The target is a DUF2493 domain-containing protein.

Target sequence: MTDVTDIFLPKRVFLFSGHMIDRPDRPKPRFPPEREDAVTKDIAGVLDRLQAGAVDLAVCSGACGSDLIFAELMLGRGAHVNLHLPFEPAVFVRDSVDFANANWRERFDAVRADPGARTIVLPEAQTADERQLSPYERTNLWMLERALSCGAQKVHFICVWDGAAGDGPGGTGHMVEAVEAAGGIAEPPIHPLGFTR

Starting binder sequence: MLELTREEAAEALRELAEDAKRKGDKEQFLALRGFMRLLEEGARAFLKAESGSVDILYMIDRFGILFPIRLEDSAGLYRRFRARR

A model of the two together, with the target as the first chain:
């Protein structure tokens, strides 16, 4: 009862989902490393237009590529960031951060060390139905639930997505539909290769 | 504003989630599941009567982030739990 002196009530919640940097052996490019600067510019442009800042809560994961780019941009604007991880950080780094070469591990560590960031690890699955979903699917659903818990009409969904299927629980299509049906705003997807239509 | 015990909050959240599911309110159901997860993470829960038949359920997590949800047809949830005091 006496720990309420630092209460943060988000005025807006940015829910984020997006592609990782391509693994080196990916047969068809989706988010090649040379696209990082352009994708960063596109995300920053959305955040600038929306004047993202200290009244915002960001809800995202911490994979190399889109997630970390988004988290870095939000922290640089003074926002609070919740990093939702499907696994303990050491495991997550091996699976989703360190494969992409360059400095992604160092950036992951820097984001987690930022005073505006909080790391939250996915709780164990509690039902047989939950166990049917991958930890990544469950983490995305958990992020959606957390954003909606802040107030559905406060939610802006931003994604870096090539438009490929993702309509299952926690997929990008599901997140768009859920956010819009609840009265939030889904921003037009940013294509990692820069395609528009 | 009324702080709920963990047991009271769990009771309230189960009832609200079942009601949202019956009504087909998928987004409210997801938000209420989010509150159940917050409770499991150790968040504290509070009820506030607003106006008319509207209650607000607040969760405050271990980081101090406040999560409000409006309960427009709560069937007097605030009054019910207050009466137990």
């Amino acid at each position: 009862m006496t720990d309420v002196t630092d209460i943060f009530l988000p005025k807006r919640v940015f829910l984020f989902s997006g592609h990782m940097i391509d693994r080196p052996d990916r047969p068809k490019p989706r988010f090649p490393p040379e696209r990082e600067d352009a994708v960063t510019k596109d995300i920053a442009g959305v955040l600038d237009r929306l004047q993202a800042g200290a009244v915002d809560l960001a809800v995202c994961s911490g994979a190399c590529g889109s997630d970390l780019i988004f988290a870095e941009l939000m922290l640089g604007r003074g926002a609070h960031v919740n990093l939702h991880l499907p696994f303990e950080p050491a495991v997550f780094v091996r699976d989703s951060v360190d494969f992409a070469n360059a400095n992604w591990r160092e950036r992951f560590d820097a984001v987690r060390a930022d005073p505006g960031a909080r790391t939250i690890v996915l709780p164990e699955a509690q039902t047989a139905d939950e166990r049917q979903l991958s930890p990544y699917e469950r983490t995305n659903l958990w992020m959606l639930e957390r954003a909606l818990s802040c107030g559905a009409q406060k939610v802006h969904f931003i994604c870096v997505w090539d438009g490929a299927a993702g309509d299952g629980p926690g997929g990008t299509g599901h997140m768009v539909e859920a956010v819009e049906a609840a009265g939030g705003i889904a921003e037009p997807p940013i294509h990692p290769l820069g395609f528009t239509r | 504003m009324l702080e709920l015990t963990r047991e009271e909050a769990a009771e309230a959240l189960r009832e609200l989630a079942e009601d949202a599911k019956r009504k087909g309110d998928k987004e409210q159901f997801l938000a209420l599941r989010g509150f159940m997860r917050l409770l499991e993470e150790g968040a504290r829960a509070f009820l506030k009567a607003e106006s008319g038949s509207v209650d607000i359920l607040y969760m405050i997590d271990r980081f101090g982030i406040l999560f409000p949800i409006r309960l427009e047809d709560s069937a007097g949830l605030y009054r019910r739990f207050r009466a137990r005091r």

Every structure and binding outcome here is a computed prediction, with no experimental measurement behind it.

Q: The starting binder is the first template, the design a candidate is built on and compared with. After the substitution Phe67→Tyr, does predicted binding go down?

A: No, it stays about level. Binder position 67 lies in strand 3, where either ring rests against target Arg146, Ser149 and Cys150. The added hydroxyl finds no steady partner in this model, and the template stays as it is.

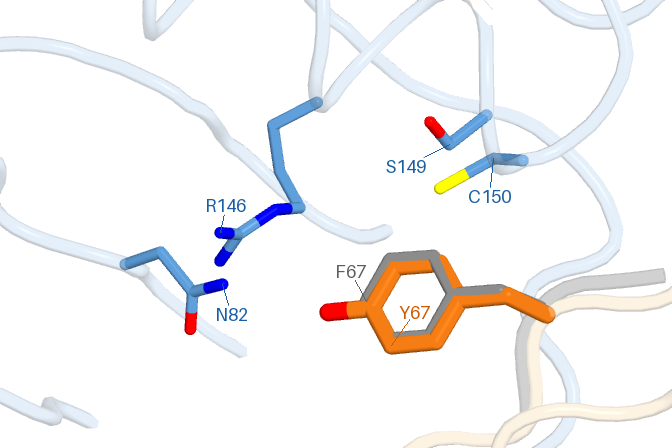
Phe67→Tyr, with the old side chain in gray, the new one in orange, and target Asn82, Arg146, Ser149 and Cys150 in blue. In every panel, a dashed line is a polar contact in that particular model; the text follows the consensus of the predictions, so the two can differ.

Q: Does Leu66→Ala impair predicted binding?

A: No, it improves it greatly. In strand 3, the binder's leucine touches target Ile7 and Leu9 and makes a backbone-to-backbone hydrogen bond with target Phe8. Alanine keeps that bond and the Leu9 contact but gives up Ile7, and binder Glu27 and Leu30 also lose some packing. Lost contacts do not explain a gain, though a small side chain may let the strand settle more comfortably. This candidate becomes the template.

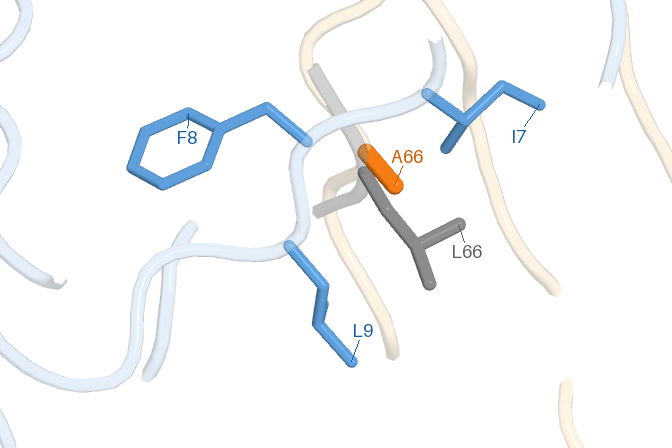
Leu66→Ala beside target Ile7, Phe8 and Leu9.

Q: Would the Arg62→Thr candidate be expected to bind less well than the template?

A: No, about as well. Binder Arg62 sits in a loop and only grazes target Thr119, while threonine makes no lasting contact. Helix 2 of the binder gains some contacts without a clear benefit. Neither length nor positive charge seems important at position 62, and the substitution is not kept.

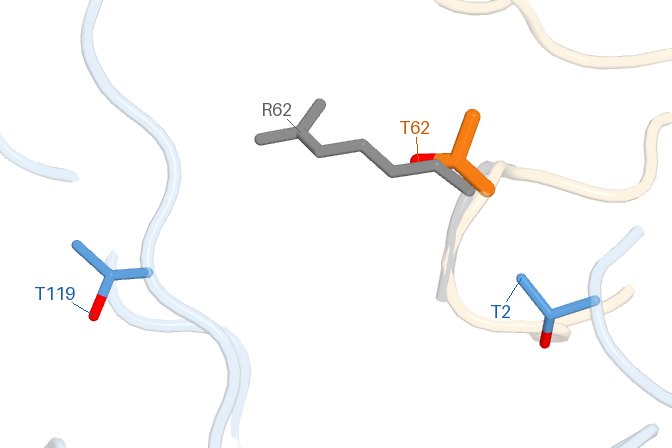
Arg62→Thr near target Thr2 and Thr119.

Q: A colleague expects Phe67→Tyr to weaken binding now that the template carries Ala66. Do the predictions agree?

A: Yes, this candidate is predicted to bind more poorly. Tyrosine preserves the ring's contacts with target Arg146, Ser149 and Cys150 and adds a hydrogen bond to target Asn82, so the contacts do not account for the decline. The same substitution is neutral alongside Leu66, which suggests that its effect depends on the surrounding sequence. The template retains Phe67.

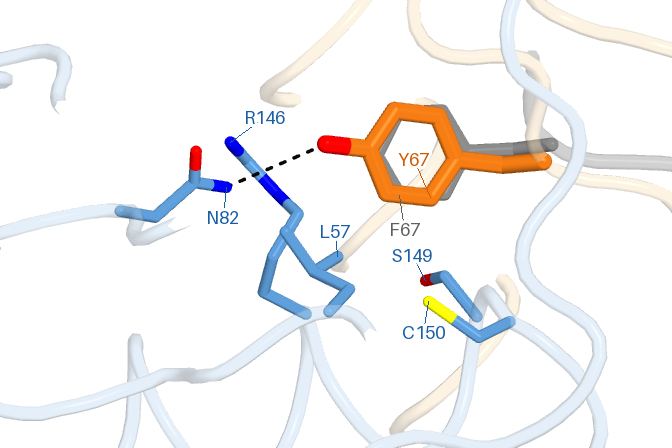
Phe67→Tyr among target Leu57, Asn82, Arg146, Ser149 and Cys150.

Q: Briefly: Ala66→Val with Phe67→Ile, and predicted binding?

A: The pair impairs it severely. In the template, these strand 3 neighbors meet target Phe8 and Leu9 (position 66) and target Arg146, Ser149 and Cys150 (position 67). The candidate cannot be placed reliably on the target, so its contacts are unknown. Both new side chains branch close to the backbone and might crowd the interface, but neither can be blamed alone. Both are dropped.

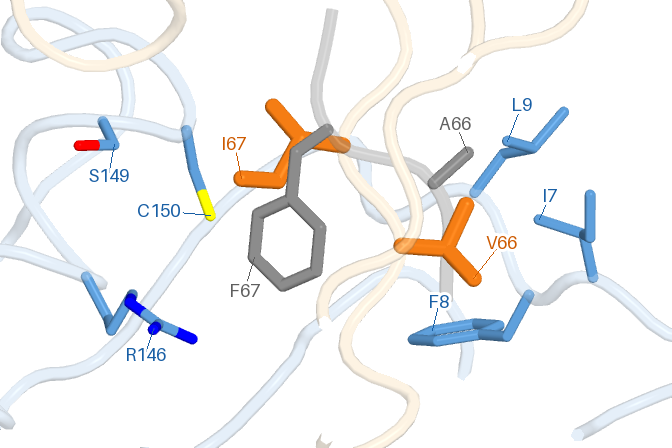
Ala66→Val and Phe67→Ile with target Ile7, Phe8, Leu9, Arg146, Ser149 and Cys150.

Q: How does the Glu41→Asp candidate compare with the template in predicted affinity?

A: It falls short. From helix 2, binder Glu41 makes a hydrogen bond to target Trp142 and a salt bridge with target Arg146. Aspartate has the same charge but is one methylene group shorter, and it holds neither partner. Reach therefore seems to matter here, and Glu41 stays.

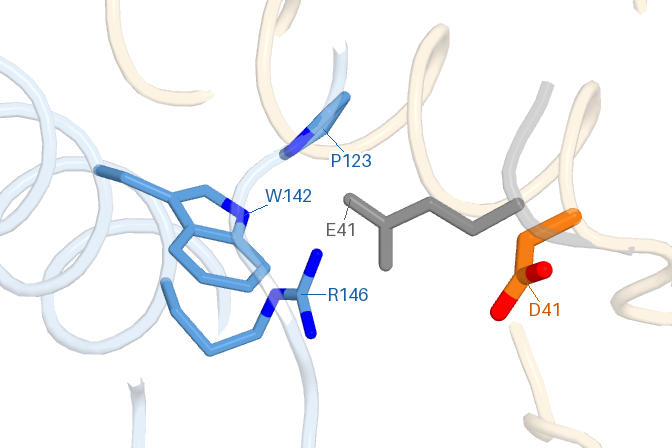
Glu41→Asp near target Pro123, Trp142 and Arg146.

Q: After Glu40→Lys, does predicted binding go down?

A: No, it stays about level. Binder Glu40, also in helix 2, has no stable partner on the target, and lysine merely brushes target Gln126. The charge reversal is probably tolerated because it lies at the margin of the interface. The template is unchanged.

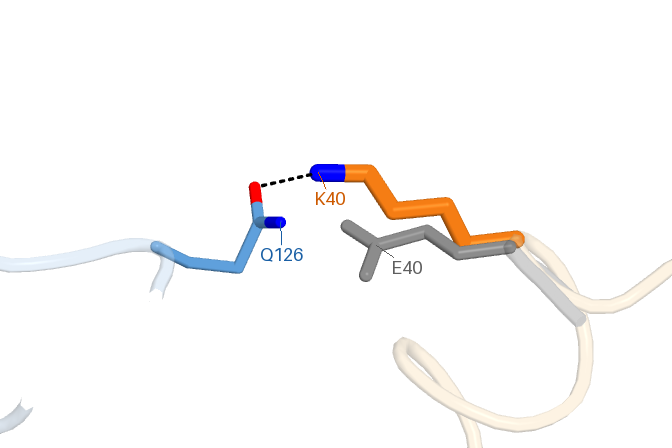
Glu40→Lys near target Gln126.

Q: Does Glu41→Asn impair modelled binding?

A: Yes, and by a large margin. No trustworthy bound arrangement emerges for this candidate. Asparagine is both shorter than glutamate and uncharged, so it cannot replace the salt bridge to target Arg146 and may not reach target Trp142. Losing charge as well as length could explain why it fares worse than aspartate. The template keeps Glu41.

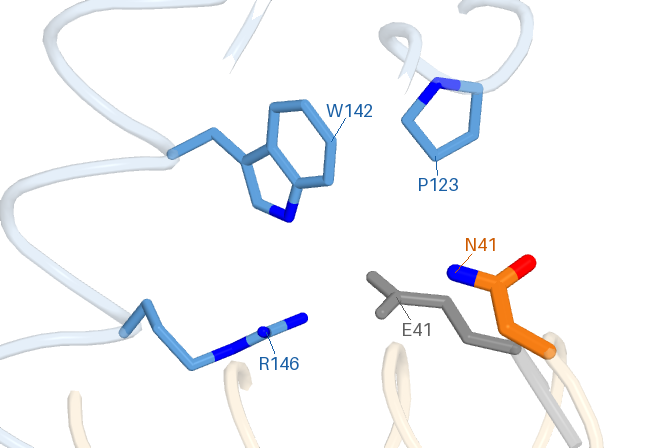
Glu41→Asn with target Pro123, Trp142 and Arg146.

Q: Would the Phe63→Asp candidate be predicted to bind less well than the template?

A: Yes, far less well. Binder Phe63 extends from a loop to lie against target Arg118 and Ile120. Aspartate still touches Arg118 and forms a salt bridge with it, but Ile120 is lost and the binder shifts on the target. An ion pair is apparently a poor exchange for a broad ring covering nonpolar surface. Phe63 is retained.

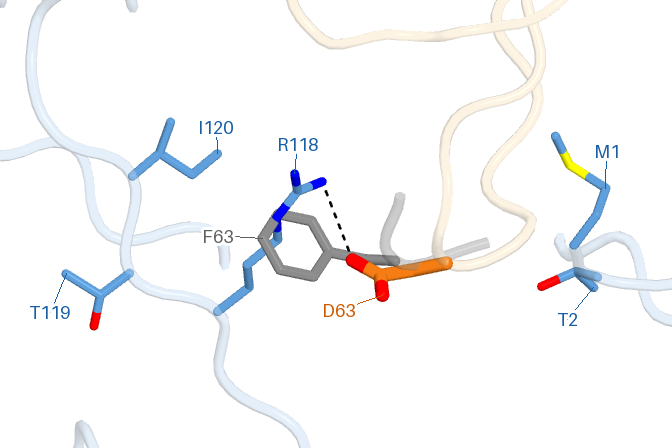
Phe63→Asp beside target Arg118, Thr119 and Ile120.

Q: Is it true, as a colleague thinks, that Phe63→Asp together with Ile65→Ser lowers predicted affinity?

A: Yes, it lowers it sharply. Binder Ile65, in strand 3, normally nestles against target Pro10, Leu57 and Arg118, beside the patch that Phe63 covers. With both hydrophobic side chains made small and polar, the model finds no dependable placement. Because Phe63→Asp is very damaging by itself, the serine's share cannot be judged. Neither substitution goes forward.

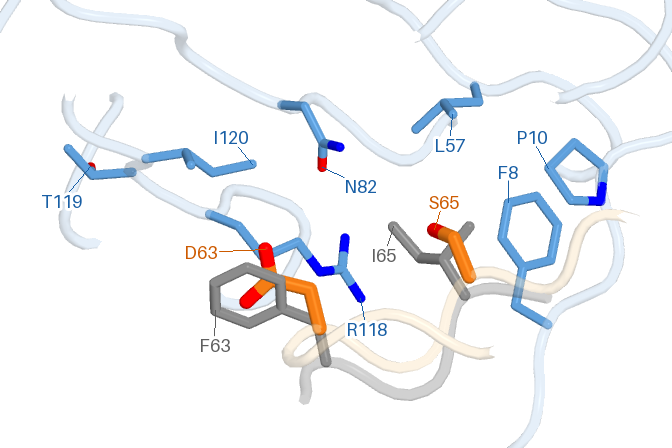
Phe63→Asp and Ile65→Ser, with the candidate laid onto the template's pose, near target Phe8, Pro10, Leu57, Arg118 and Ile120.

Q: Briefly: Glu41→Tyr and computed binding?

A: It impairs it greatly. Tyrosine abandons the glutamate's links to target Trp142 and Arg146, instead touching target Ile120 and Pro123 and hydrogen bonding to the backbone of target Val121. These new contacts evidently do not compensate. As with aspartate and asparagine, the likely problem is the absence of a carboxylate that reaches Arg146. Glu41 remains.

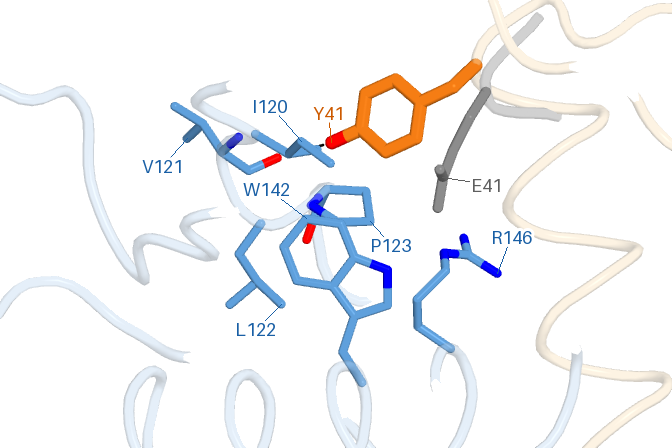
Glu41→Tyr among target Ile120, Val121, Pro123, Trp142 and Arg146.

Q: How does the Glu27→Gly candidate compare with the template in expected affinity?

A: It outperforms the template. Binder Glu27, in helix 2, only skims target Ala181 and Ala182, and glycine is just as lightly engaged, with target Leu148 and Ala182. Nearby, however, binder Leu30 and Ala31 now rest on Leu148, and the Ala31 backbone hydrogen bonds to target Ser149, while binder Arg37 loses its packing against target Glu145. Removing the side chain may help the helix seat itself, although similar contacts appear in candidates that do not improve. This candidate, carrying Gly27 and Ala66, becomes the template.

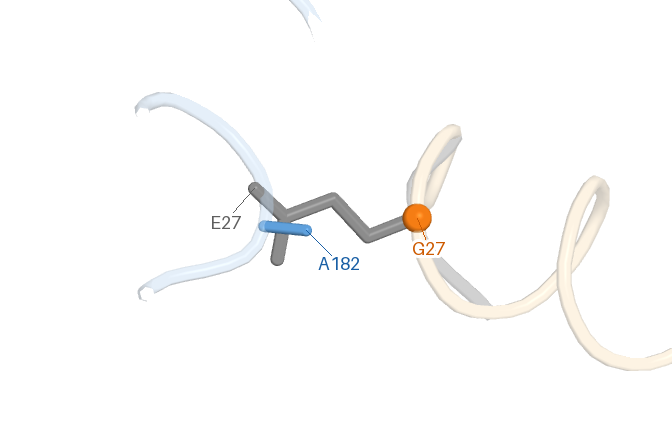
Glu27→Gly near target Ala182, with the old binder laid onto the new pose.

Q: After Leu30→Tyr and Leu38→Ser together, does predicted binding go down?

A: Yes, it goes down steeply. These helix 2 leucines lie against target Leu148 and Arg146, respectively. Binder Tyr30 makes only glancing contact with target Glu145 and Leu148, and binder Ser38 trades packing for a hydrogen bond to Arg146. The hydrogen bonds from binder Ala31 to target Ser149 and from binder Glu41 to target Trp142 also disappear. The helix probably loses its snug nonpolar fit, though the two effects cannot be separated. Both leucines stay.

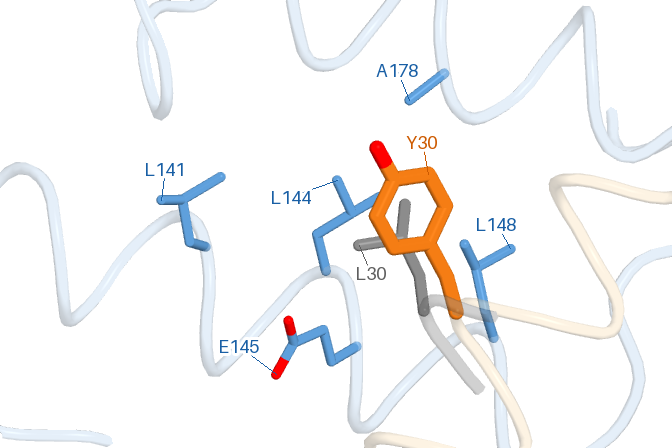
Leu30→Tyr near target Leu141, Leu144, Glu145, Leu148 and Ala178.

Q: Does Ala66→Leu combined with Phe67→Met impair predicted binding?

A: Yes, it is impaired. Leucine regains its contact with target Ile7, while methionine keeps target Ser149 and Cys150 but loses target Arg146. Binder Arg37 and Glu41 also let go of target Trp142, and binder Ile65 of target Phe8. The result fits the earlier preference for alanine at position 66, but losing the flat ring against Arg146 could also contribute. The template stands.

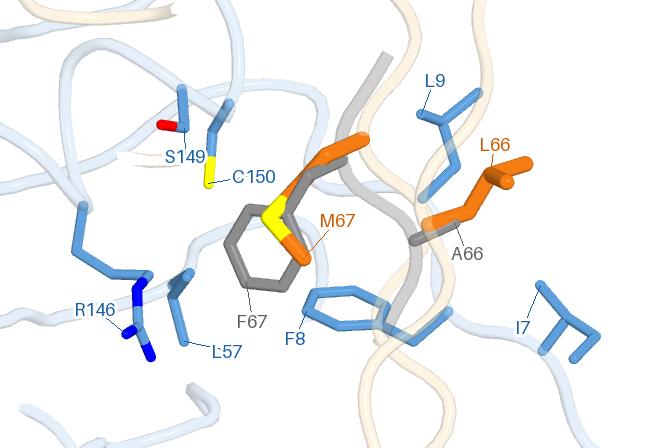
Ala66→Leu and Phe67→Met with target Ile7, Phe8, Leu9, Arg146, Ser149 and Cys150.

Q: Would the Leu38→Asp candidate be expected to bind less well than the template?

A: Yes, less well. Aspartate replaces the leucine's packing against target Arg146 with a salt bridge, but the binder moves. Its Leu30 and Ala31 lose their hold around target Leu148 and Ser149, and its Asp25 comes close to the likewise negative target Glu145. New contacts elsewhere do not appear to repay this disruption, so Leu38 is kept.

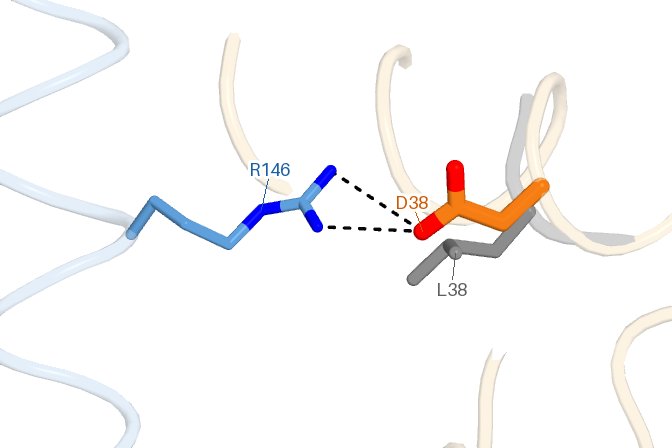
Leu38→Asp beside target Arg146, with the old binder laid onto the new pose.

Q: A colleague expects the candidate with Phe35→Ala and Phe67→Tyr to bind more poorly than the template. Is that so?

A: No, it is predicted to bind more strongly. Binder Phe35, in helix 2, leans on target Ser149, which alanine scarcely reaches. Binder Tyr67 keeps the ring's contacts with target Arg146, Ser149 and Cys150 and adds a hydrogen bond to target Asn82. Since both positions border Ser149, trimming one ring may make room for the other. Ala35 is never tested alone, however, nor Tyr67 alone on this template, so the credit belongs to the pair. Both are carried forward.

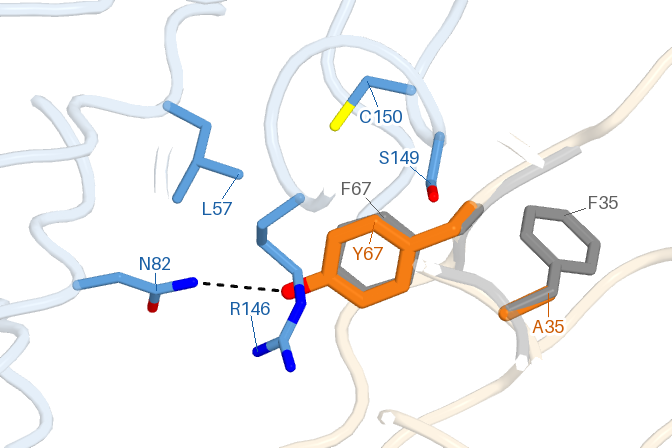
Phe35→Ala and Phe67→Tyr among target Leu57, Asn82, Arg146, Ser149 and Cys150.

That last candidate is the best overall. It carries Glu27→Gly, Phe35→Ala, Leu66→Ala and Phe67→Tyr, has a confidently modelled interface, and is predicted to bind far better than the starting binder.

Final binder sequence: MLELTREEAAEALRELAEDAKRKGDKGQFLALRGAMRLLEEGARAFLKAESGSVDILYMIDRFGIAYPIRLEDSAGLYRRFRARR

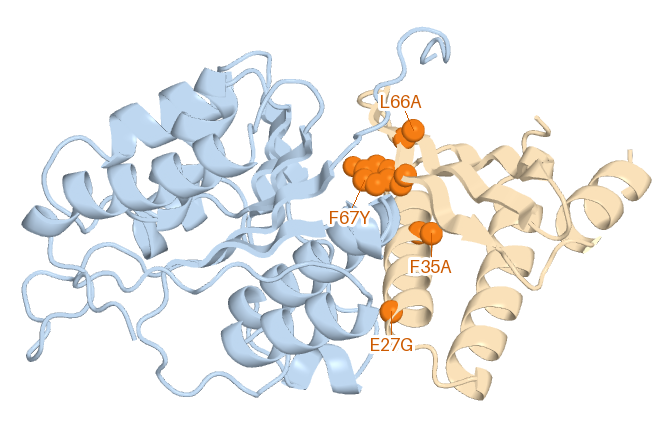
The whole final complex, with the target in pale blue, the binder in pale orange and the side chains that differ from the start as orange spheres.

Against this target, the predictions favor a binder that engages through both strand 3 and helix 2. Along the strand, the backbones of binder Gly64 and Ala66 hydrogen bond to target Phe8, and a small alanine at 66 is much preferred to leucine. Nonpolar binder side chains surround this pairing: Ile60 meets target Ile7, Phe63 covers target Arg118 and Ile120, Ile65 lies against target Pro10 and Leu57, and Pro68 touches target Leu9 and Cys150. An aromatic ring appears to suit binder position 67, with tyrosine coming out ahead only in the candidate that also has Ala35.

On the helix, the predictions favor glutamate at binder position 41, with the length and charge to engage target Trp142 and Arg146. They also favor glycine over glutamate at 27, leucine at 38 against target Arg146, and probably leucine at 30 against target Leu148. Binder Arg33 pairs with target Glu145, and binder Arg37 with target Glu130 and Glu145, though neither arginine is varied. The peripheral binder positions 40 and 62 tolerate the substitutions tried.

The predictions disfavor shortening or neutralizing binder Glu41, placing valine and isoleucine together at 66 and 67, and exchanging the hydrophobic side chain at 38 or 63 for aspartate, even when a target arginine offers a salt bridge in return.